Fitting an antibody to defensin-like protein 242

A surface that mixes exposed hydrophobic side chains with charged residues and loop backbone poses a chemical problem: a binder has to cover the oily parts without cutting polar groups off from hydrogen-bond partners. This site on defensin-like protein 242, from Arabidopsis thaliana, presented that mixture to a series of antibody Fv variants.

Target sequence: HEEPKVAPTEELMFAPSNQPRYCRSRQVFDGSCTDRGTPRTTCFLDFLGARSASEMPKNCDCTPQPNNKRLCECSVICTDCCVKN

Starting antibody: VH: QVQLVQSGAEVKKPGASVKVSCKASGYTSDYYFSNWMRQAPGQGLEWMGWITSYLIVGKYADKFQGRVTFTLDTSISTAYMELSRLRSDDTAVYYCARLNPFTSALGYWGQGTLVTVSS VL: DVVMTQSPLSLPVTLGQPASISCRSSQSLLNSNGNNLLHWYLQKPGQSPQLLIYKASNRASGVPDRFSGSGSGTDFTLKISRVEAEDVGVYYCMQMLKFSATFGQGTKLEIK

A model of the two together, with the target as the first chain:
């Protein structure tokens, strides 16, 4: 018997087309990356509060910045992302 | 197609609690916001809050803070809303709804659950 | 909290005539991406609400083109170019800016 092998270069071509598109979005907030728990949770809550829960933010990264600021970068839903500009 | 099916009607006495379930089918994502609304007889829609499957974070409308709890059982795709210390003015149809990621709006609604609170 | 105010609250309309519903918010609903997070729903008698218009001006799937939405910031309008019998029900505007959501009071559309 033989196990199936995954095609190395075309695997992503068959991802479900009914999933929303996500784009990276960045925003600077005041304070430390750990002000609201883990860096991921801190930036997740920042995006929910300062932006919109309807953007469905996820996979947030936090980078400390000068002057007691943090750079949050999260994936957000963007129907127009990567189509233009 | 996405369907949200809610638990059946309930009759409760003042001071009791009620727990309404909302089971989703046809939804393929493990990341969702389940919203809860209610509508008293002859009245408008009132938002109660939401819970998300991501990091299990919830937000409650101020009016319900301290009396409502949202929970999720992701293994059976079911959201729950529990409202405690019921009063007669909690009589309403309770709705669950989910954010549609393509429209950013509440695009999927359950059929509603009538909760009647009477002595 | 964001307050949503609809007018009129009662809207009798003759079949085939246009209808217009206004929604005003106490705060701008324009988010940082340039989208107005204002949506319109119709609740037909005995049914759950259904989405008509999202982000102020986009028709939801399956919604007839006689429905249109316009406006930005704090003032929004839903228009029906020719009212049909199946358009009867209660219309709600709803904001979803930031953490929370708020519905308008509702506008009951009836055929007179």
């Amino acid at each position: 018997h033989e196990e199936p092998k995954v095609a190395p270069t075309e695997e992503l071509m068959f991802a479900p087309s009914n999933q929303p598109r996500y784009c990276r979005s960045r925003q600077v907030f005041d304070g430390s990356c750990t002000d609201r728990g883990t860096p991921r949770t801190t930036c997740f809550l920042d995006f929910l509060g300062a932006r919109s829960a309807s953007e469905m933010p996820k996979n947030c990264d936090c980078t400390p910045q000068p002057n007691n600021k943090r750079l949050c970068e999260c994936s957000v839903i963007c129907t127009d992302c990567c189509v233009k500009n | 197609q996405v369907q949200l099916v809610q638990s059946g009607a309930e009759v409760k006495k003042p001071g009791a609690s009620v727990k309404v379930s909302c089971k989703a089918s046809g939804y393929t994502s493990d990341y969702y916001f389940s919203n809860w609304m209610r509508q008293a007889p002859g009245q408008g829609l009132e938002w109660m809050g939401w819970i998300t499957s991501y990091l299990i974070v919830g937000k409650y409308a101020d009016k319900f803070q301290g009396r409502v709890t949202f929970t999720l059982d992701t293994s059976i795709s079911t959201a729950y809303m529990e409202l405690s210390r019921l009063r007669s003015d909690d009589t309403a149809v309770y709705y669950c709804a989910r954010l549609n990621p393509f429209t950013s709006a509440l695009g999927y609604w359950g059929q509603g659950t009538l909760v009647t609170v009477s002595s | 909290d964001v307050v949503m105010t609809q007018s009129p609250l009662s809207l009798p309309v003759t079949l085939g005539q246009p209808a217009s519903i206004s929604c005003r918010s106490s705060q701008s609903l324009l988010n940082s991406n340039g989208n107005n997070l204002l949506h319109w729903y119709l609740q037909k008698p005995g049914q759950s609400p259904q989405l008509l218009i999202y982000k102020a001006s986009n028709r939801a799937s399956g919604v007839p083109d006689r429905f249109s939405g316009s406006g930005s910031g704090t003032d929004f309008t839903l228009k029906i170019s020719r009212v049909e019998a199946e358009d009867v029900g209660v219309y709600y505007c709803m904001q979803m800016l930031k953490f929370s959501a708020t519905f308008g009071q509702g506008t009951k559309l009836e055929i007179k």

All structures and binding effects here came from computation, and none was measured. Residues are numbered sequentially along each chain, not by an antibody convention. Each mutant was compared with the parent sequence, meaning the best design up to that point.

1. Heavy-chain W50P/L99H replaced a tryptophan that rested on target A53 and a leucine that lay against target S54 and M56. The pair was predicted to be neutral and was not kept. Proline made no lasting contact, while histidine met target A53 and S54, perhaps making up for the missing tryptophan.

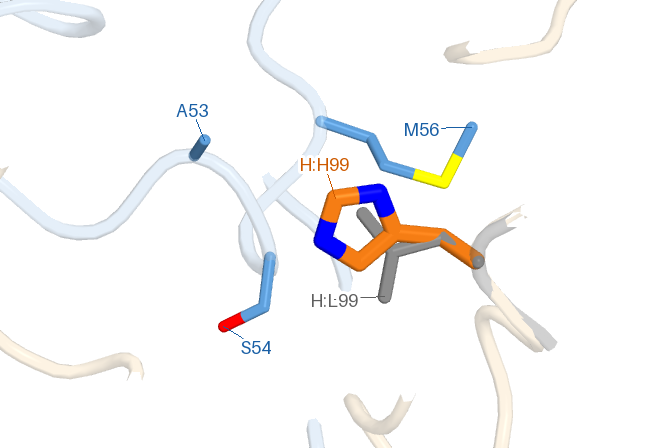
Heavy-chain L99H near target A53, S54 and M56, with the old binder overlaid on the new pose (old side chain gray, new orange, target blue). These views use one predicted model apiece and draw its polar contacts as dashes; some don't hold up in repeat predictions, and the text doesn't count them.

2. Light-chain K98R changed a lysine that touched target G49 and made backbone-to-backbone hydrogen bonds with target R51 and A53. Computed binding stayed about the same, and the parent sequence stood. Arginine preserved those contacts and added bonds to the backbone of target G49 and A50, which may only have replaced bonds to water.

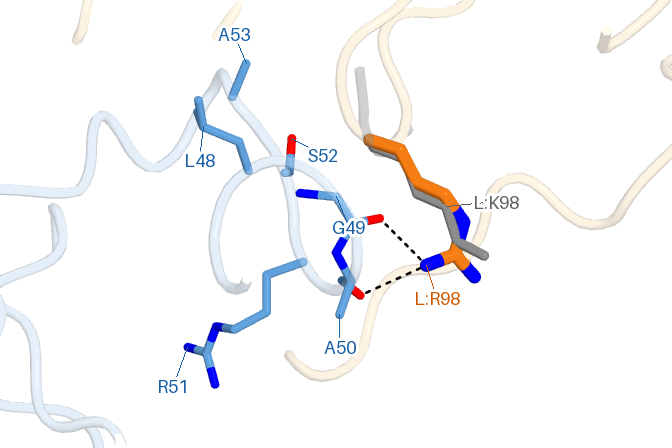
Light-chain K98R beside target L48 through A53.

3. Heavy-chain S104H enlarged a serine that only grazed target S54. The change was predicted to be neutral and was set aside. Histidine hydrogen-bonded to target S54 and also lay against target E55 and I77, but the cost of burying a polar ring may have cancelled the gain.

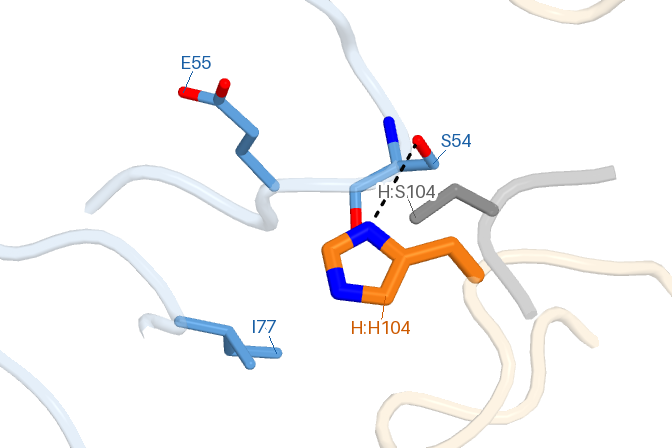
Heavy-chain S104H with target S54, E55 and I77.

4. Heavy-chain Y31I was paired with light-chain F99H. The tyrosine had covered target M56, P57 and K58, bonding to the backbone of the first two, and the phenylalanine had covered target L48 and G49. The mutant was computed to be probably unfavorable and was dropped. Both replacements made only glancing contact, so either loss could have been responsible.

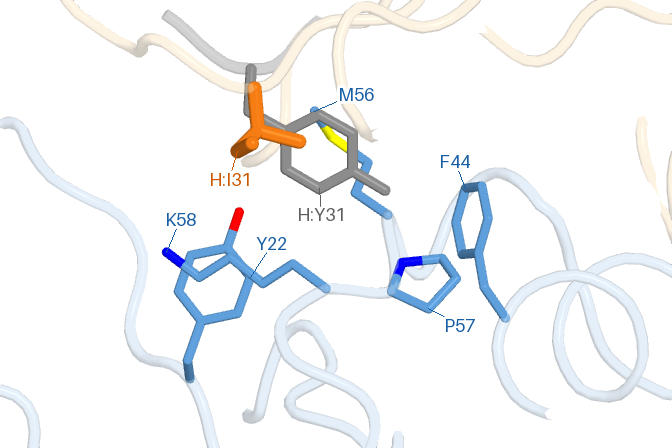
Heavy-chain Y31I among target Y22, F44, M56, P57 and K58.

5. Heavy-chain Y32I removed a tyrosine that scarcely reached target M56. It was predicted to weaken binding, so tyrosine stayed. Isoleucine found no stable contact, heavy-chain Y31 lost its bond to target M56, and heavy-chain F33 came away from target L48 and M56. The original ring likely helped to position its neighbors.

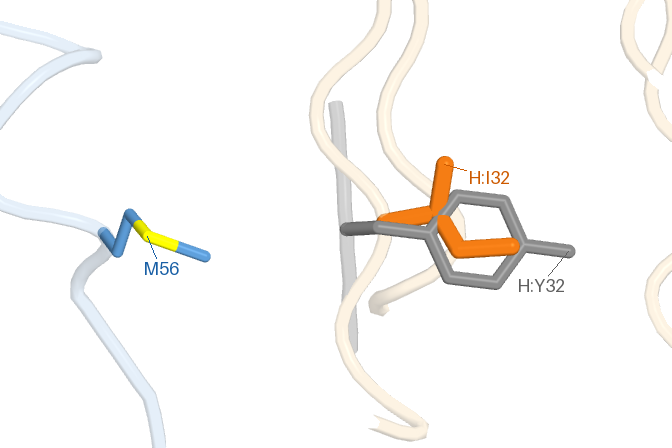
Heavy-chain Y32I near target M56.

6. Heavy-chain L99I came with light-chain K98R, altering the leucine against target S54 and M56 and the lysine along target G49, R51 and A53. Predicted to strengthen binding slightly, this mutant became the parent sequence. Isoleucine only brushed target M56, arginine retained the backbone bond with target A53, and heavy-chain T52 reached target F44. Since K98R alone had been neutral, L99I or the combination seemed responsible, though the contacts did not show why.

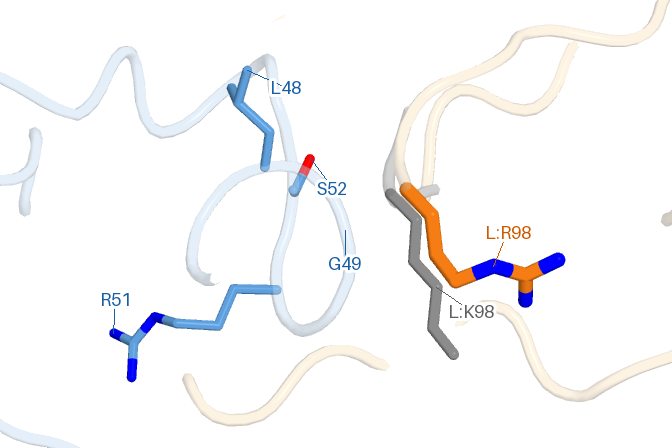
Light-chain K98R near target L48, G49, R51 and S52, with the old binder overlaid on the new pose.

7. Light-chain M96Q changed a residue whose backbone bonded to target S52. The predicted effect was neutral, and methionine remained. Glutamine merely skimmed target S52 and S54. New contacts elsewhere, including a bond from light-chain K55 to target T79, may have balanced the loss.

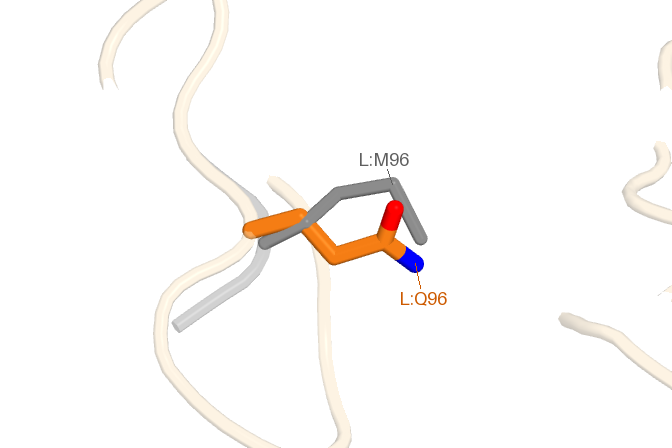
Light-chain M96Q, with no target residue close enough to draw.

8. Heavy-chain T28P/W50M/V57I replaced a threonine with no regular partner, the tryptophan on target L48 and A53, and a valine on target F44. The combination was computed to be favorable, and all three changes were carried forward. Proline lightly touched target N18 and Q19, methionine made no steady contact, and isoleucine stayed on target F44. Proline may have stiffened its loop, or isoleucine may have fitted better, but no change was isolated.

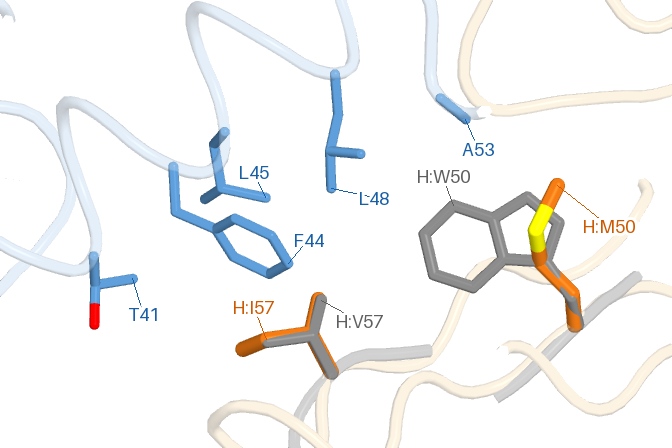
Heavy-chain W50M/V57I with target T41, F44, L45, L48 and A53.

9. Heavy-chain M50W/T103S, at two positions without steady target contact, accompanied light-chain F99I, where phenylalanine lay against target L48 and shared a backbone bond with it. The set was predicted to be deleterious and was discarded. Tryptophan regained target L48 and A53, serine stayed unengaged, and isoleucine kept both interactions with target L48. Heavy-chain Y54 and L55 lost target R40, a possible cost that could not be assigned to one change.

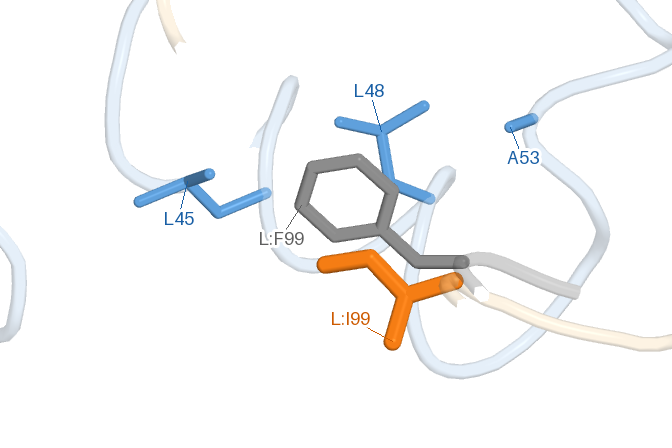
Light-chain F99I beside target L45, L48 and A53.

10. Heavy-chain D30T removed a negative charge that had no consistent partner on the target. Predicted binding hardly moved, so aspartate was retained. Threonine found no partner either, suggesting that this side chain contributed little to the interface.

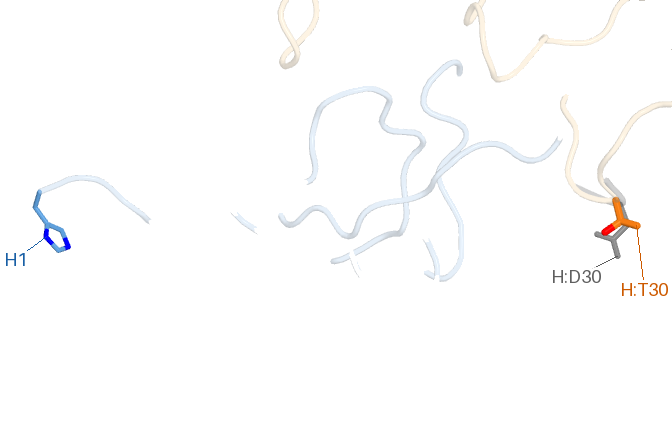
Heavy-chain D30T near target H1.

11. Heavy-chain Y54F took the hydroxyl off a tyrosine that contacted target R40, F44 and K58 and bonded to the backbone of target N59 and C60. This was computed to be unfavorable and was not adopted. Phenylalanine kept the packing but lost the bonds. A wholly nonpolar ring may have screened that backbone from water while offering nothing in return.

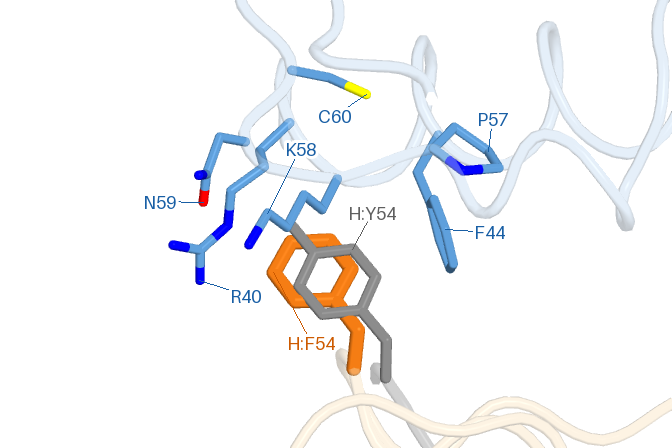
Heavy-chain Y54F with target R40, F44, K58, N59 and C60.

12. Heavy-chain T52L/Y54M changed the same tyrosine along with a threonine that touched target F44. The mutant was predicted to weaken binding greatly and was rejected. Leucine still met target F44, but methionine held no lasting contact, and heavy-chain Y31 lost its bond to target M56. Losing both ring and hydroxyl plausibly hurt, although crowding by leucine could have contributed.

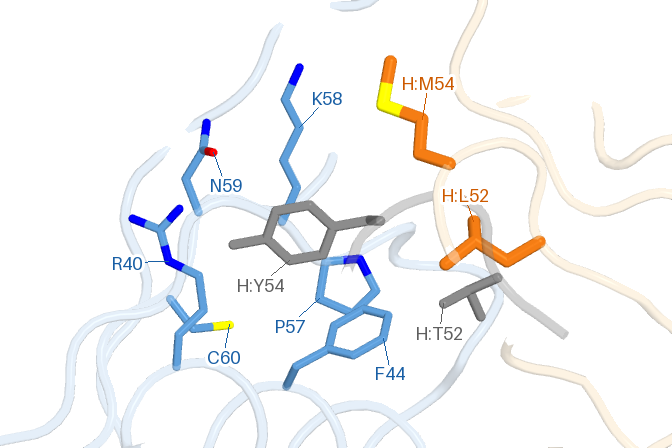
Heavy-chain T52L/Y54M near target R40, F44 and P57 through C60.

13. Heavy-chain S104G and light-chain N31H replaced the serine at the edge of target S54 and an asparagine with no steady contact. Together they were predicted to be neutral, leaving the parent sequence in place. Glycine still grazed target S54, while histidine leaned on target R51 and bonded to its backbone. Light-chain R98 lost its own bond there, so one partner may simply have replaced another.

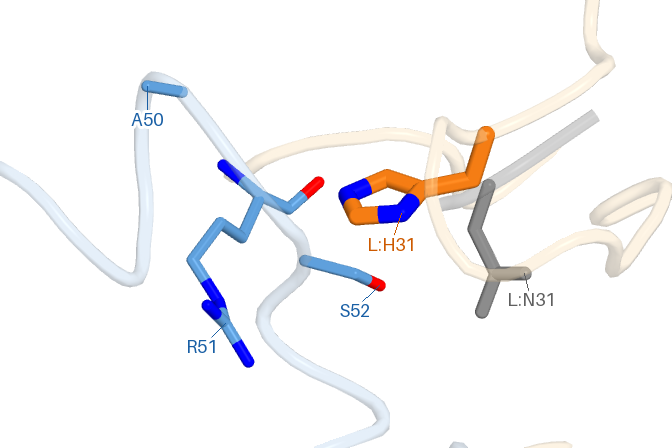
Light-chain N31H beside target A50, R51 and S52.

14. Light-chain F99L altered only the phenylalanine that contacted target L48 through packing and a backbone bond. The change was predicted to be deleterious, and phenylalanine stayed. Leucine settled on target G49 instead, the antibody shifted, and light-chain L97 lost its bond to target S52. The broad aromatic ring probably helped to seat this loop against the helix.

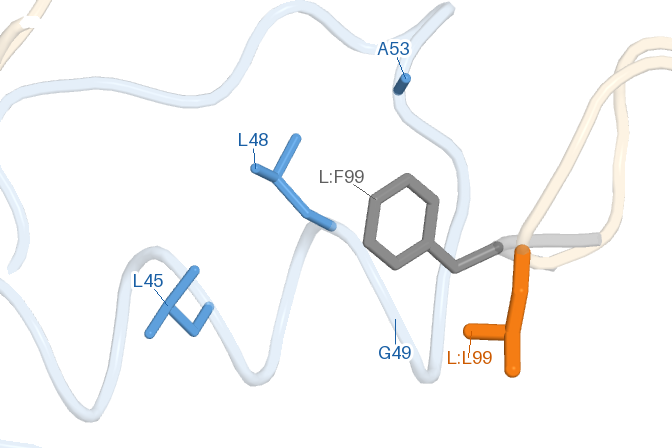
Light-chain F99L with target L45, L48, G49 and A53.

15. Light-chain L37Y replaced a leucine that only just reached target S52 and S54. It was predicted to be beneficial and entered the parent sequence. Tyrosine rested against target S54, which also gained hydrogen bonds with heavy-chain S104 and the backbone of light-chain M96. The larger side chain seemed to fill a gap and help both chains close around that serine.

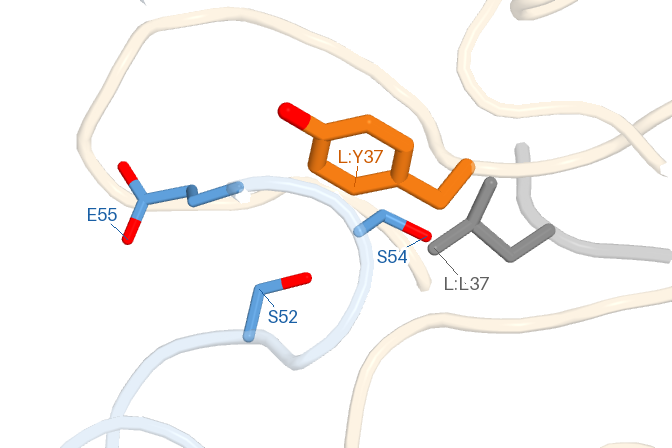
Light-chain L37Y near target S52, S54 and E55.

16. Heavy-chain S104G was combined with light-chain Y37L/F99I, changing the serine and tyrosine that held target S54 and the phenylalanine on target L48. The result was computed to be unfavorable and was not kept. In a shifted pose, glycine and leucine only brushed target S54, while isoleucine touched target L48 and A53 without the backbone bond. Undoing the tyrosine change likely explained at least part of the decline.

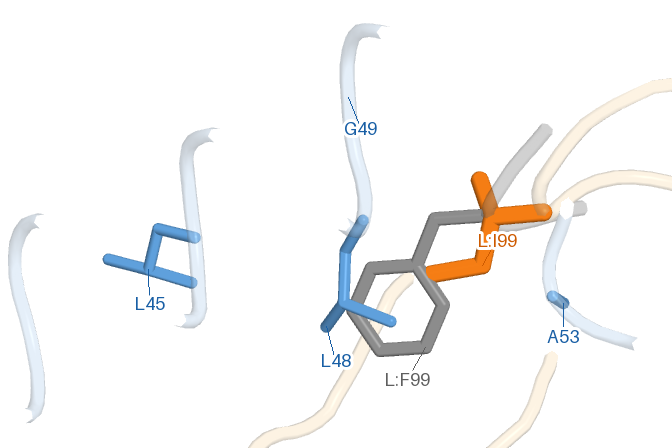
Light-chain F99I among target L45, L48, G49 and A53.

17. Heavy-chain P28T and light-chain Y37L/R98K restored three starting residues. The proline's backbone had bonded to target Q19, tyrosine had covered target S54, and arginine had bonded to the backbone of target A50 and R51. Binding was predicted to weaken, so the parent sequence stood. The pose moved, threonine disengaged, and leucine made only marginal contact, while lysine bonded to target A50 and A53. A looser hold on target S54 was again a plausible contributor.

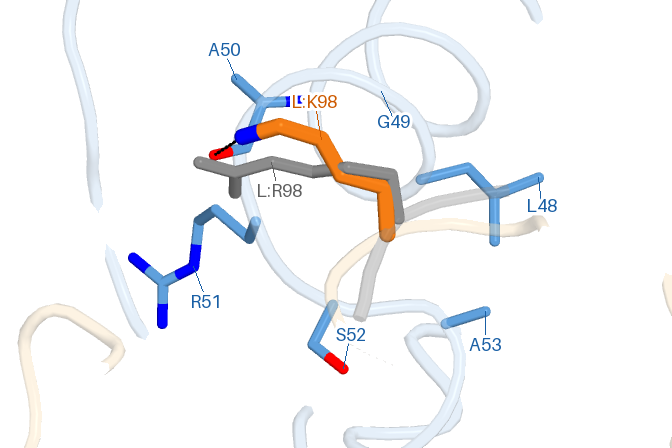
Light-chain R98K alongside target L48 through A53.

18. Heavy-chain Y54N put a small amide in place of the tyrosine that spanned target R40, F44, K58 and N59 and bonded to the backbone of target N59 and C60. It was predicted to be neutral, and tyrosine was retained. Asparagine kept only the contact with target F44, so those bonds were not indispensable. Unlike phenylalanine, it may have left the backbone accessible to water, and new contacts near the target's C-terminus may also have compensated.

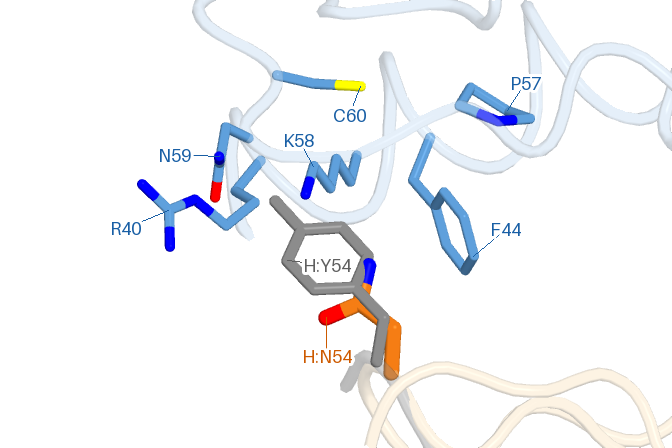
Heavy-chain Y54N with target R40, F44, K58, N59 and C60.

The best design overall was mutant 15, carrying heavy-chain T28P/W50M/V57I/L99I and light-chain L37Y/K98R. It was predicted to bind far better than the starting antibody, with moderate confidence in the modelled interface.

Final sequence: VH: QVQLVQSGAEVKKPGASVKVSCKASGYPSDYYFSNWMRQAPGQGLEWMGMITSYLIIGKYADKFQGRVTFTLDTSISTAYMELSRLRSDDTAVYYCARINPFTSALGYWGQGTLVTVSS VL: DVVMTQSPLSLPVTLGQPASISCRSSQSLLNSNGNNYLHWYLQKPGQSPQLLIYKASNRASGVPDRFSGSGSGTDFTLKISRVEAEDVGVYYCMQMLRFSATFGQGTKLEIK

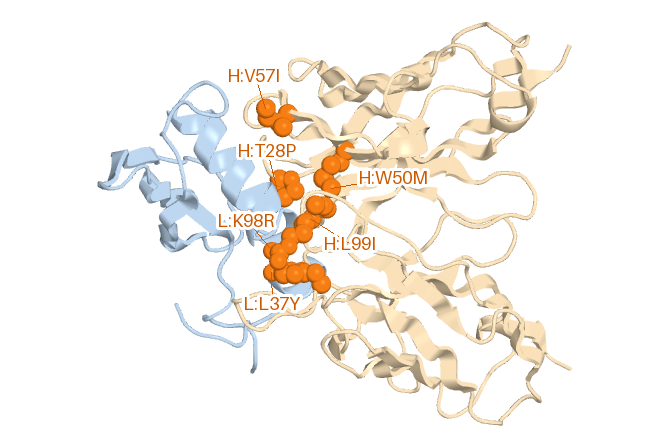
The whole final complex, with the target pale blue, the antibody pale orange and the side chains that differ from the start as orange spheres.

For this target, the predictions favored hydrophobic cover on the exposed helix and hydrogen bonds to the nearby backbone. Heavy-chain T52, Y54, L55 and I57 gathered around target F44, while heavy-chain F33 and light-chain F99 covered target L48. Light-chain residues 96 to 99 bonded along target L48 to S54, largely through backbone, and tyrosine was preferred to leucine at light-chain 37, beside target S54. Heavy-chain Y31 held target M56 to K58, apparently supported by its neighbor Y32, and heavy-chain P101 and F102 covered target P20.

The predictions also favored a polar group at heavy-chain 54, where tyrosine or asparagine served and phenylalanine fell short. They argued against the heavy-chain T52L/Y54M pair and against trading the aromatic rings at heavy-chain 32, light-chain 37 or light-chain 99 for branched aliphatic side chains. Extra hydrogen bonds alone, as with histidine at heavy-chain 104, brought no predicted gain.